The target is a UspA-family universal stress protein from Burkholderiaceae.

Target sequence: MTAIVLAMDGSTYSRHAATWLASTTCLAQPLIVHVVHVSPILGRTGFSAVDFETENREEARVVFESARGLLEGRVSELHEHWLRGNASEEILRFATENAVDLIIVGAKGIGALRSSIIGSVVSKIAAQSTVPALIVNPNDQEG

Starting minibinder sequence: SKLSKEEKKKRLRELLAEIRERLKKAGDDEEEYIRIYREAAAKLKEIDPDFSIRGEAANKKQAAKMIKLIISIAKELINQ

Predicted complex (target, then binder):
């Protein structure tokens, strides 16, 4: 059995990670996959909390729909978790609380400013995780 | 730097051989399993940056799972 957190944000990088997981034979069966998407919390801005939550909910819906399309029927269990907060903090806390064996992330997320820069979320996971993390990086020309 | 496909495969085969030899000698040595994992993960990233495995392993059981994952990834890359 391999229990996995797959962190997804709708980027091509996170979809590549999901695709690898869907087809890999490298992990011990059964595969228990927790797809985790983290939305930011509204700060003290002038935006409506309802509009912010609606946009975040739609983004989460699209991410989970993509995850189901890639993974449903190809893993033993698929669970979806929509969390709010700081992405690296929530992913790490979730992985520890659920005693998972592995965190899988794409190298970059939608918020990446440059194609060659590893995302800050991924950097923090790599630096701080007490659970091994696999970073899938089909970078901007495979090297 | 960029490695040719054949140089990558050569280095991956060397990594696999090193892992096998160290595992034979490790026995029940938890710290050695953790060192094997850490060093193998670093070498895999250096050889093929498309897969990076990071973070600490907490114990022998987790290190062994991650070493198996590294071996499997290396074998896949050799067969490309």
């Amino acid at each position: 059995m391999t229990a996995i957190v797959l962190a997804m944000d709708g980027s091509t990088y996170s979809r590549h990670a999901a695709t690898w997981l869907a087809s890999t034979t490298c992990l011990a069966q059964p595969l228990i996959v927790h797809v985790v998407h983290v939305s930011p919390i509204l700060g003290r801005t002038g935006f409506s909390a309802v509009d912010f939550e609606t946009e975040n909910r739609e983004e989460a819906r699209v991410v989970f729909e993509s995850a189901r399309g890639l993974l449903e029927g190809r893993v033993s269990e698929l669970h979806e978790h929509w969390l709010r907060g700081n992405a690296s903090e929530e992913i790490l806390r979730f992985a520890t609380e659920n005693a998972v064996d592995l965190i899988i992330v794409g190298a970059k997320g939608i918020g990446a400013l440059r194609s060659s820069i590893i995302g800050s979320v991924v950097s923090k996971i790599a630096a701080q995780s007490t659970v091994p993390a696999l970073i899938v990086n089909p970078n901007d020309q495979e090297g | 730097s960029k490695l040719s496909k054949e140089e990558k495969k050569k280095r991956l085969r060397e990594l696999l051989a090193e892992i096998r030899e160290r595992l034979k000698k490790a026995g029940d040595d938890e710290e050695e399993y953790i060192r094997i994992y850490r060093e193998a993960a670093a070498k895999l990233k250096e050889i093929d940056p498309d897969f990076s495995i990071r973070g600490e392993a907490a114990n022998k059981k987790q290190a062994a799972k991650m070493i198996k994952l590294i071996i499997s990834i290396a074998k896949e890359l050799i067969n490309q």

All structures and outcomes described here were predicted by computation, and none was tested experimentally.

With L69M installed, the first candidate was predicted to bind more weakly than the reference, the best design so far. Leucine in the binder's third helix had packed against target C26 and L27, whereas methionine touched L27 and L102. The branched side chain may have fitted better beside C26.

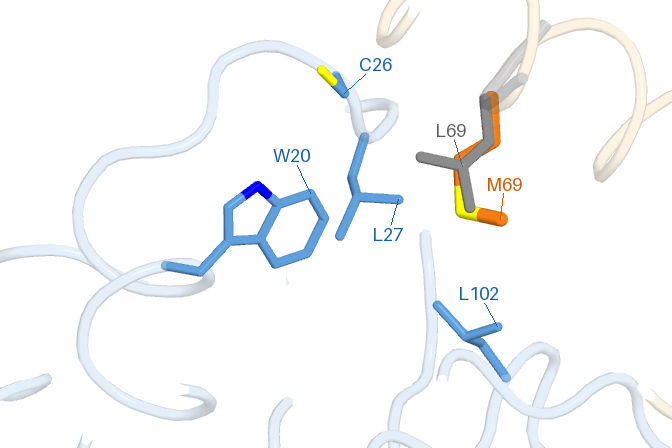
Binder change L69M (old side chain gray, new orange) beside target W20, C26, L27 and L102 (blue). Each close-up shows one of several predicted models, with close polar atoms joined by dashes; a bond that most other predictions lack is treated as absent in the text.

For D50E/I73E, predicted affinity fell sharply. Binder loop residue D50 had formed a backbone hydrogen bond with target N137, and helix residue I73 had rested against target C26. The candidate could not be placed reliably on the target, so its contacts were unknown. A charge replacing nonpolar I73 was a plausible cause, although the changes were not separated.

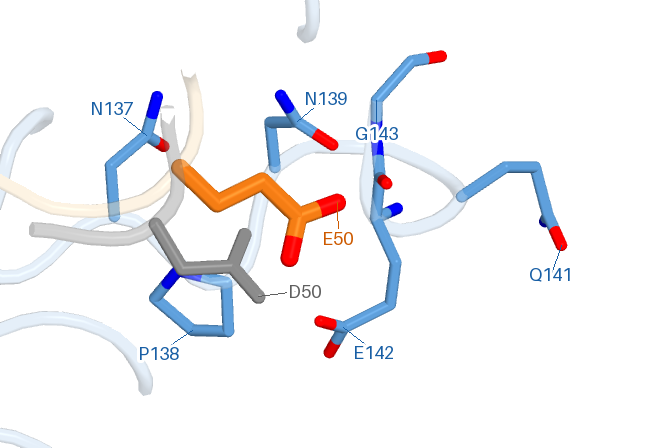
D50E, laid onto the earlier pose, near target N137, P138 and N139.

The S72A candidate, set against the reference, was a much stronger binder in the model and became the new reference. Both side chains packed from the third helix against target C26, but alanine probably suited that sulfur-bearing neighbor better than a hydroxyl did. Binder K65 lost its salt bridge to target D101, while binder F51 and I73 reached target V136 and L134, respectively, and binder E56 gained a backbone hydrogen bond to target S129.

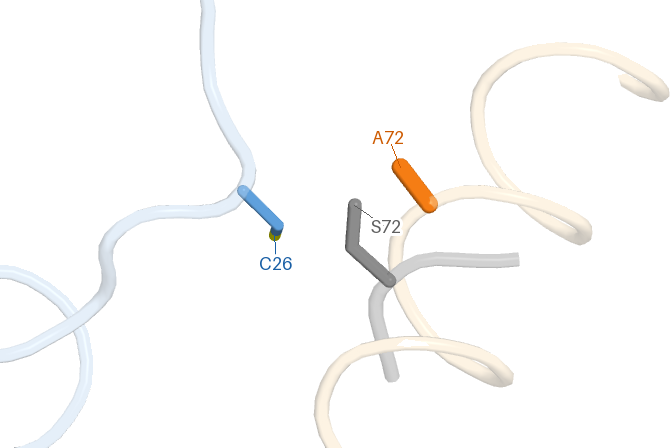
S72A beside target C26.

With S52Y/R54D in place, predicted binding dropped steeply. These binder strand positions kept their backbone hydrogen bonds to target I135 and A133. Aspartate, however, lacked arginine's packing against I135, and binder I73 lost contact with target W20 and L134. Either change could have been responsible.

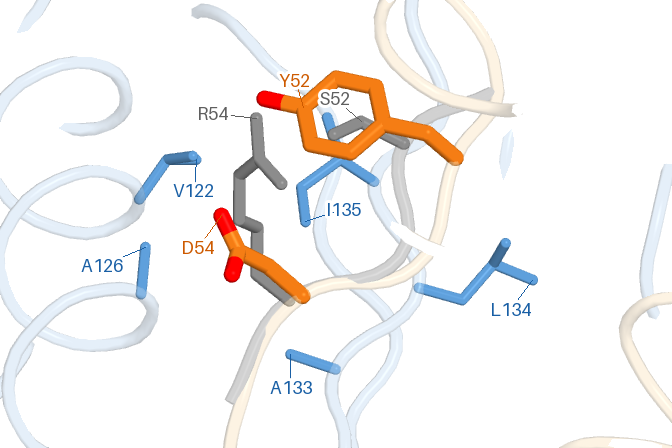
S52Y/R54D near target A126, A133, L134 and I135.

The E56D change greatly diminished modelled binding. Glutamate in this binder loop had made the backbone hydrogen bond to target S129, whereas aspartate only grazed target P132. Binder E76 also lost contacts with target T24, T25 and C26, suggesting that the shorter side chain altered both the loop and the seating of the helix.

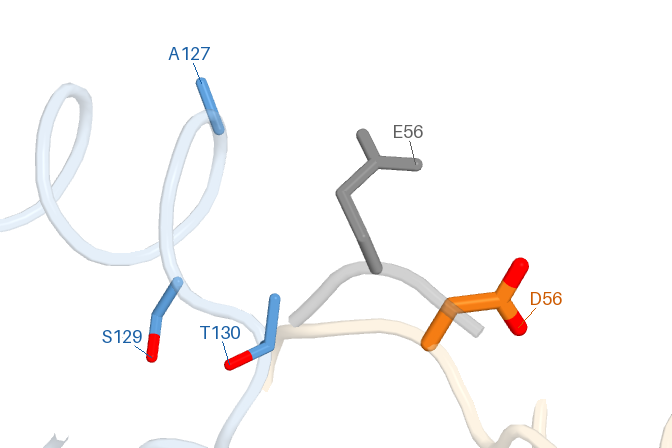
E56D near target A127, S129 and T130.

With D50E alone, affinity was estimated to exceed that of the reference, and the change was carried forward. The binder kept its backbone bond to target N137 and added a hydrogen bond to target H16, presumably through glutamate's longer reach. This cast suspicion on I73E in the earlier pair, although that candidate had also lacked S72A.

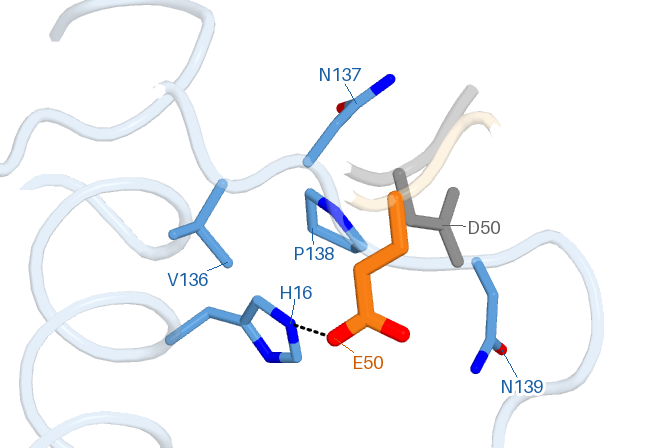
D50E near target H16, N137 and P138.

With F51Y/R54K installed, the binder was predicted to be inferior. On its strand, tyrosine still packed against target W20 and L134, and lysine preserved arginine's contacts with target A126, A133 and I135. The contacts therefore did not explain the loss.

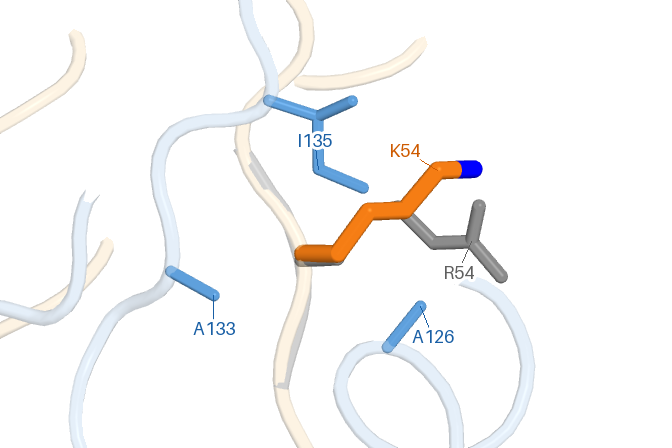
R54K near target A126, A133 and I135.

Predicted affinity for E50D/R54Y was far below that of the reference. Binder D50 gave up the bond to target H16 and lay near the like charge of target D140. Tyrosine kept arginine's contacts, but binder G55 and E56 lost their backbone bonds to target A126 and S129. The reversal at position 50 probably contributed, though neither change was isolated here.

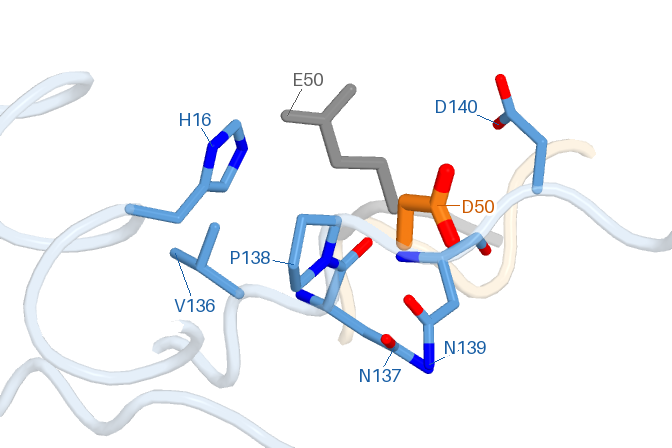
E50D near target H16, N137 and D140.

The R54Q candidate was computed to be a weaker binder than the reference. Glutamine kept the same target partners, A126, A133 and I135, yet neighboring binder G55 lost its bond to A126. Arginine may have helped position the end of the strand.

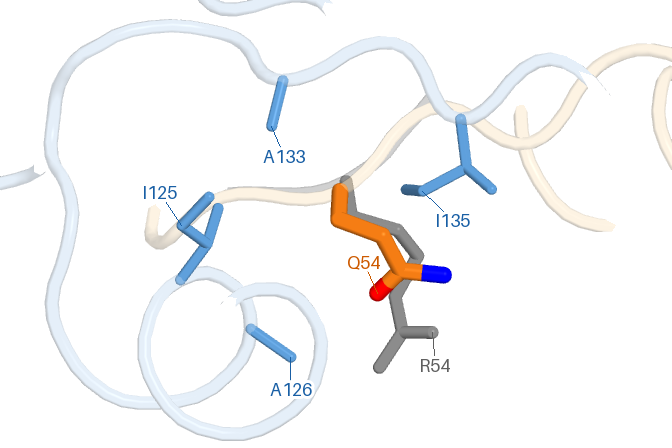
R54Q near target I125, A126, A133 and I135.

With A72G in place, predicted binding fell heavily. Stripped of its methyl group, this helix position scarcely met target C26, and the backbone bonds from binder G55 and E56 disappeared. Glycine probably both removed useful packing and loosened the helix.

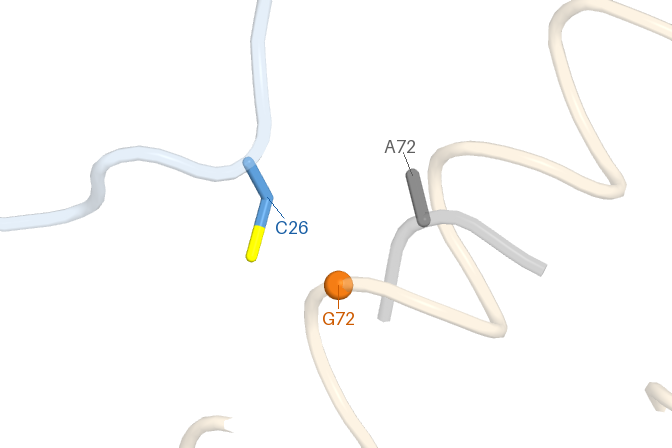
A72G beside target C26.

The G55F change also weakened modelled binding greatly. Phenylalanine in the binder loop packed against target T130, V131 and P132, but glycine's backbone bond to target A126 was lost, as was binder E56's to target S129. The loop apparently needed glycine's small size or backbone freedom more than extra packing.

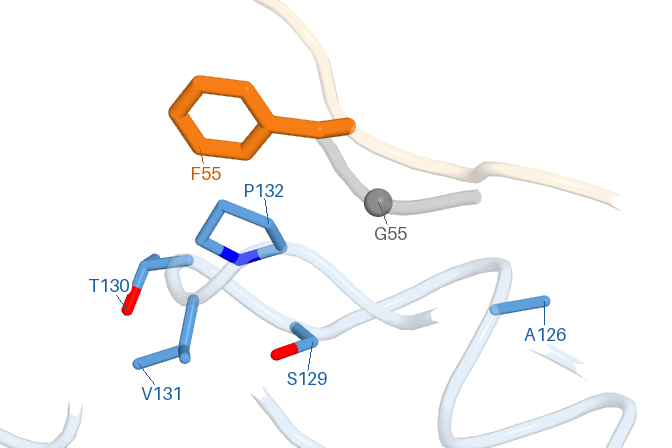
G55F near target A126, S129, T130, V131 and P132.

The affinity of E56P/E76R was estimated to be much lower than the reference's. Binder P56, which had no backbone NH to donate, touched target T130 and lacked the bond to S129. In the third helix, E76 had hydrogen-bonded to target T24 and the backbone of T25 and C26, whereas arginine merely lay against target W20. Either loss could have mattered.

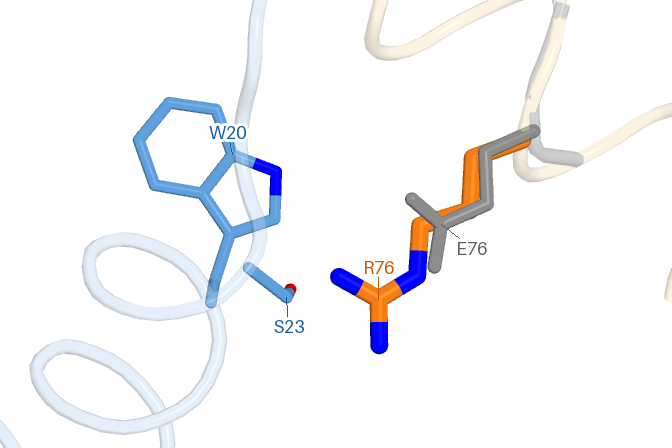
E76R near target W20 and S23, with the old binder laid onto the new pose.

With Q62S installed, the binder was predicted to be about equivalent, and the reference stood. Glutamine in the third helix had packed against target T130, which serine only brushed. That contact evidently contributed little.

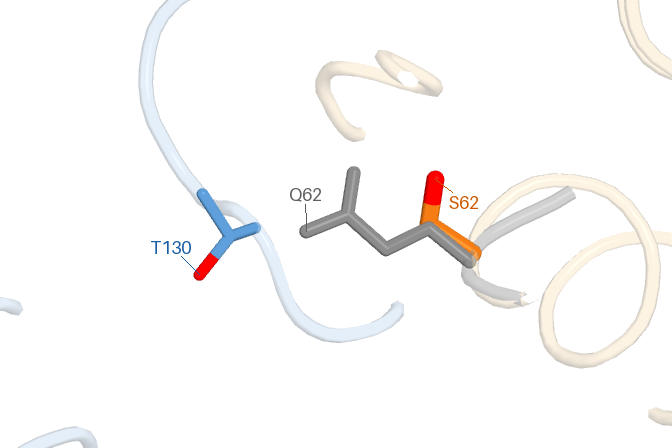
Q62S beside target T130.

For E50Y/E76D, predicted affinity was roughly retained, and the changes were not adopted. Binder Y50 traded the bond to target H16 for packing against target V136 and P138, keeping the backbone bond to N137. Binder D76 hydrogen-bonded to target W20 and T24 but missed the backbone of T25 and C26. Both changes may have been tolerated, or their effects may have cancelled.

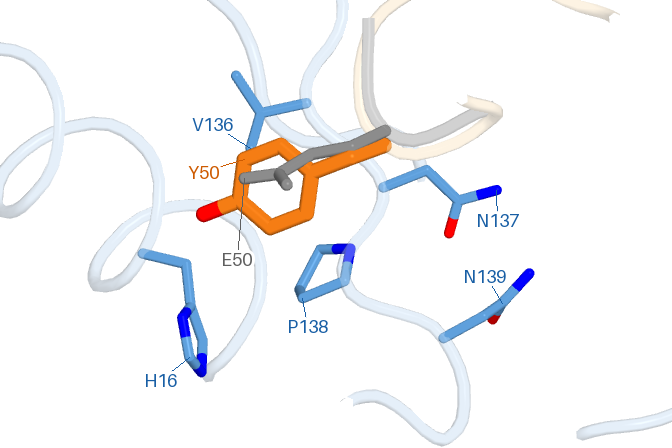
E50Y near target H16, V136, N137 and P138.

The S52L/E76N candidate, compared with the reference, bound far more weakly in the model. Leucine on the binder strand kept the backbone bond to target I135 and added packing there. Binder N76 still touched target C26 but made none of glutamate's hydrogen bonds, a likely part of the cost.

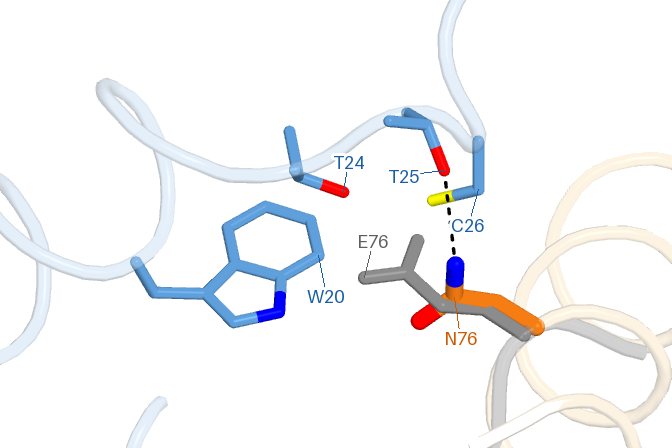
E76N near target W20, T24, T25 and C26.

With only E76N in place, predicted binding fell, though less severely. Asparagine hydrogen-bonded to target T25 and packed against C26, without reproducing glutamate's network. A carboxylate probably suited this target loop better than a neutral amide, and the milder loss suggested that S52L had added to the preceding one.

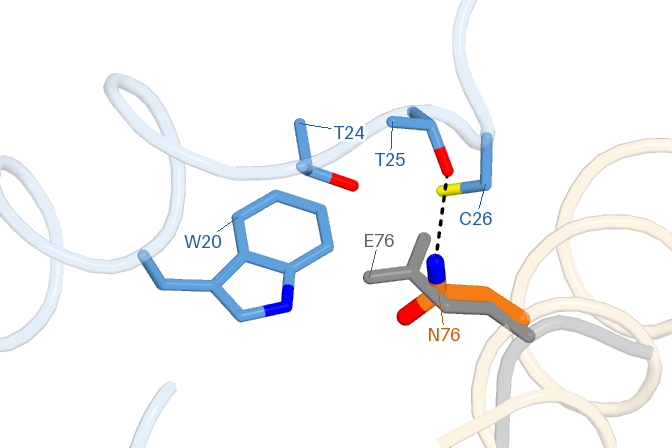
E76N alone, near target W20, T24, T25 and C26.

The M66I change sharply reduced modelled binding. Both residues packed from the third helix against target P132, but binder G55, I73 and E76 lost contacts with target A126, L134 and T24, respectively. Branching close to the backbone may have shifted the helix. Binder K65 regained its salt bridge to target D101, which did not compensate.

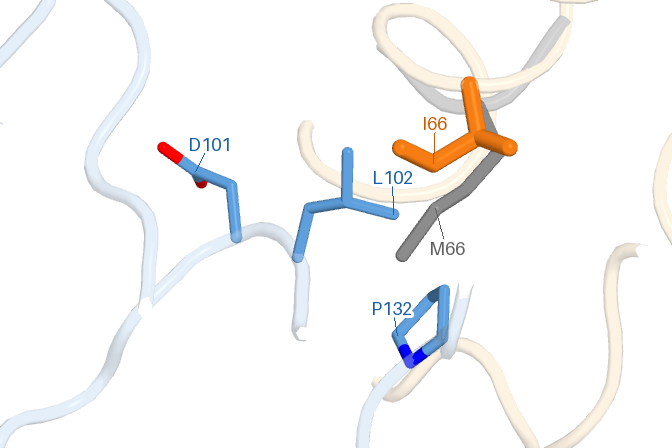
M66I near target D101, L102 and P132, with the old binder laid onto the new pose.

The affinity of G55A/A72E was estimated to lie far below the reference's. Binder A55 only skimmed the target around A126 and P132, and the loop again lost its backbone bonds to target A126 and S129. Binder E72 placed a charge against target C26. Both changes ran against earlier preferences, so neither could be singled out.

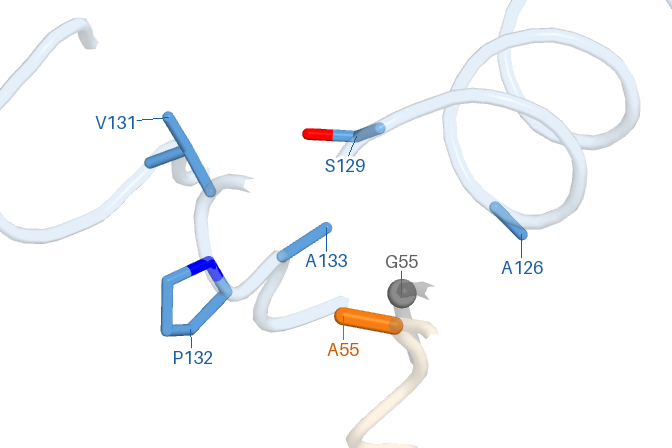
G55A near target A126, S129, V131, P132 and A133.

With I53V/A57P installed, the binder was predicted to be superior and became the reference. Valine on the strand, like isoleucine, made only light contact with target A133 and L134, and loop position 57 had no consistent target contact before or after. Binder E56 gained packing against target A127 and binder M66 against target T130, although binder G55 lost its bond to A126. Proline may have stiffened the loop favorably, but neither change was tested alone.

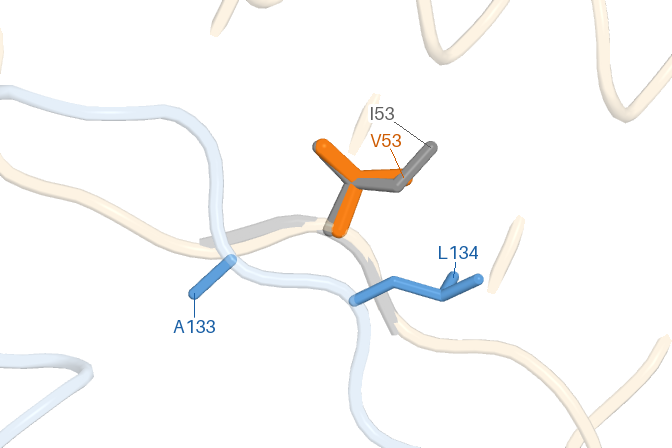
I53V near target A133 and L134.

This last candidate was the best overall. It carried D50E, I53V, A57P and S72A and was predicted to bind far better than the starting design, with a confidently modelled interface.

Final sequence: SKLSKEEKKKRLRELLAEIRERLKKAGDDEEEYIRIYREAAAKLKEIDPEFSVRGEPANKKQAAKMIKLIIAIAKELINQ

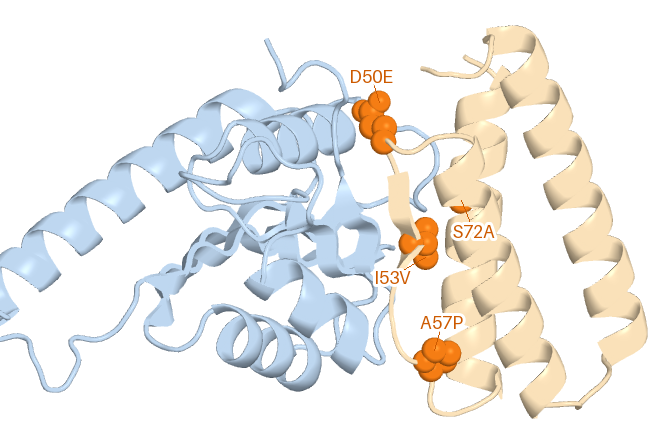
The final complex, with the target pale blue, the binder pale orange and the changed side chains as orange spheres.

The predictions favored a binder whose positions 50, 52 and 54 paired through their backbones with target N137, I135 and A133, with F51 against target W20 and L134. Glutamate was preferred to aspartate at binder position 50, although its bond to target H16 was absent from the final model. Serine at 52 and arginine at 54 were never bettered. The following binder loop did best with G55 and E56, the latter bonded to target S129, and with the I53V/A57P pair.

Along the binder's third helix, the predictions favored methionine at 66 against target P132, leucine at 69, alanine at 72 against target C26, nonpolar isoleucine at 73, and a carboxylate at 76 facing target T24 to C26. Position 62 tolerated a smaller side chain, and the K65 salt bridge was dispensable. They disfavored bulk at 55, aspartate at 56, isoleucine at 66, glycine or serine at 72 and asparagine at 76 and, less certainly, large side chains at 52 and charges at 72 or 73.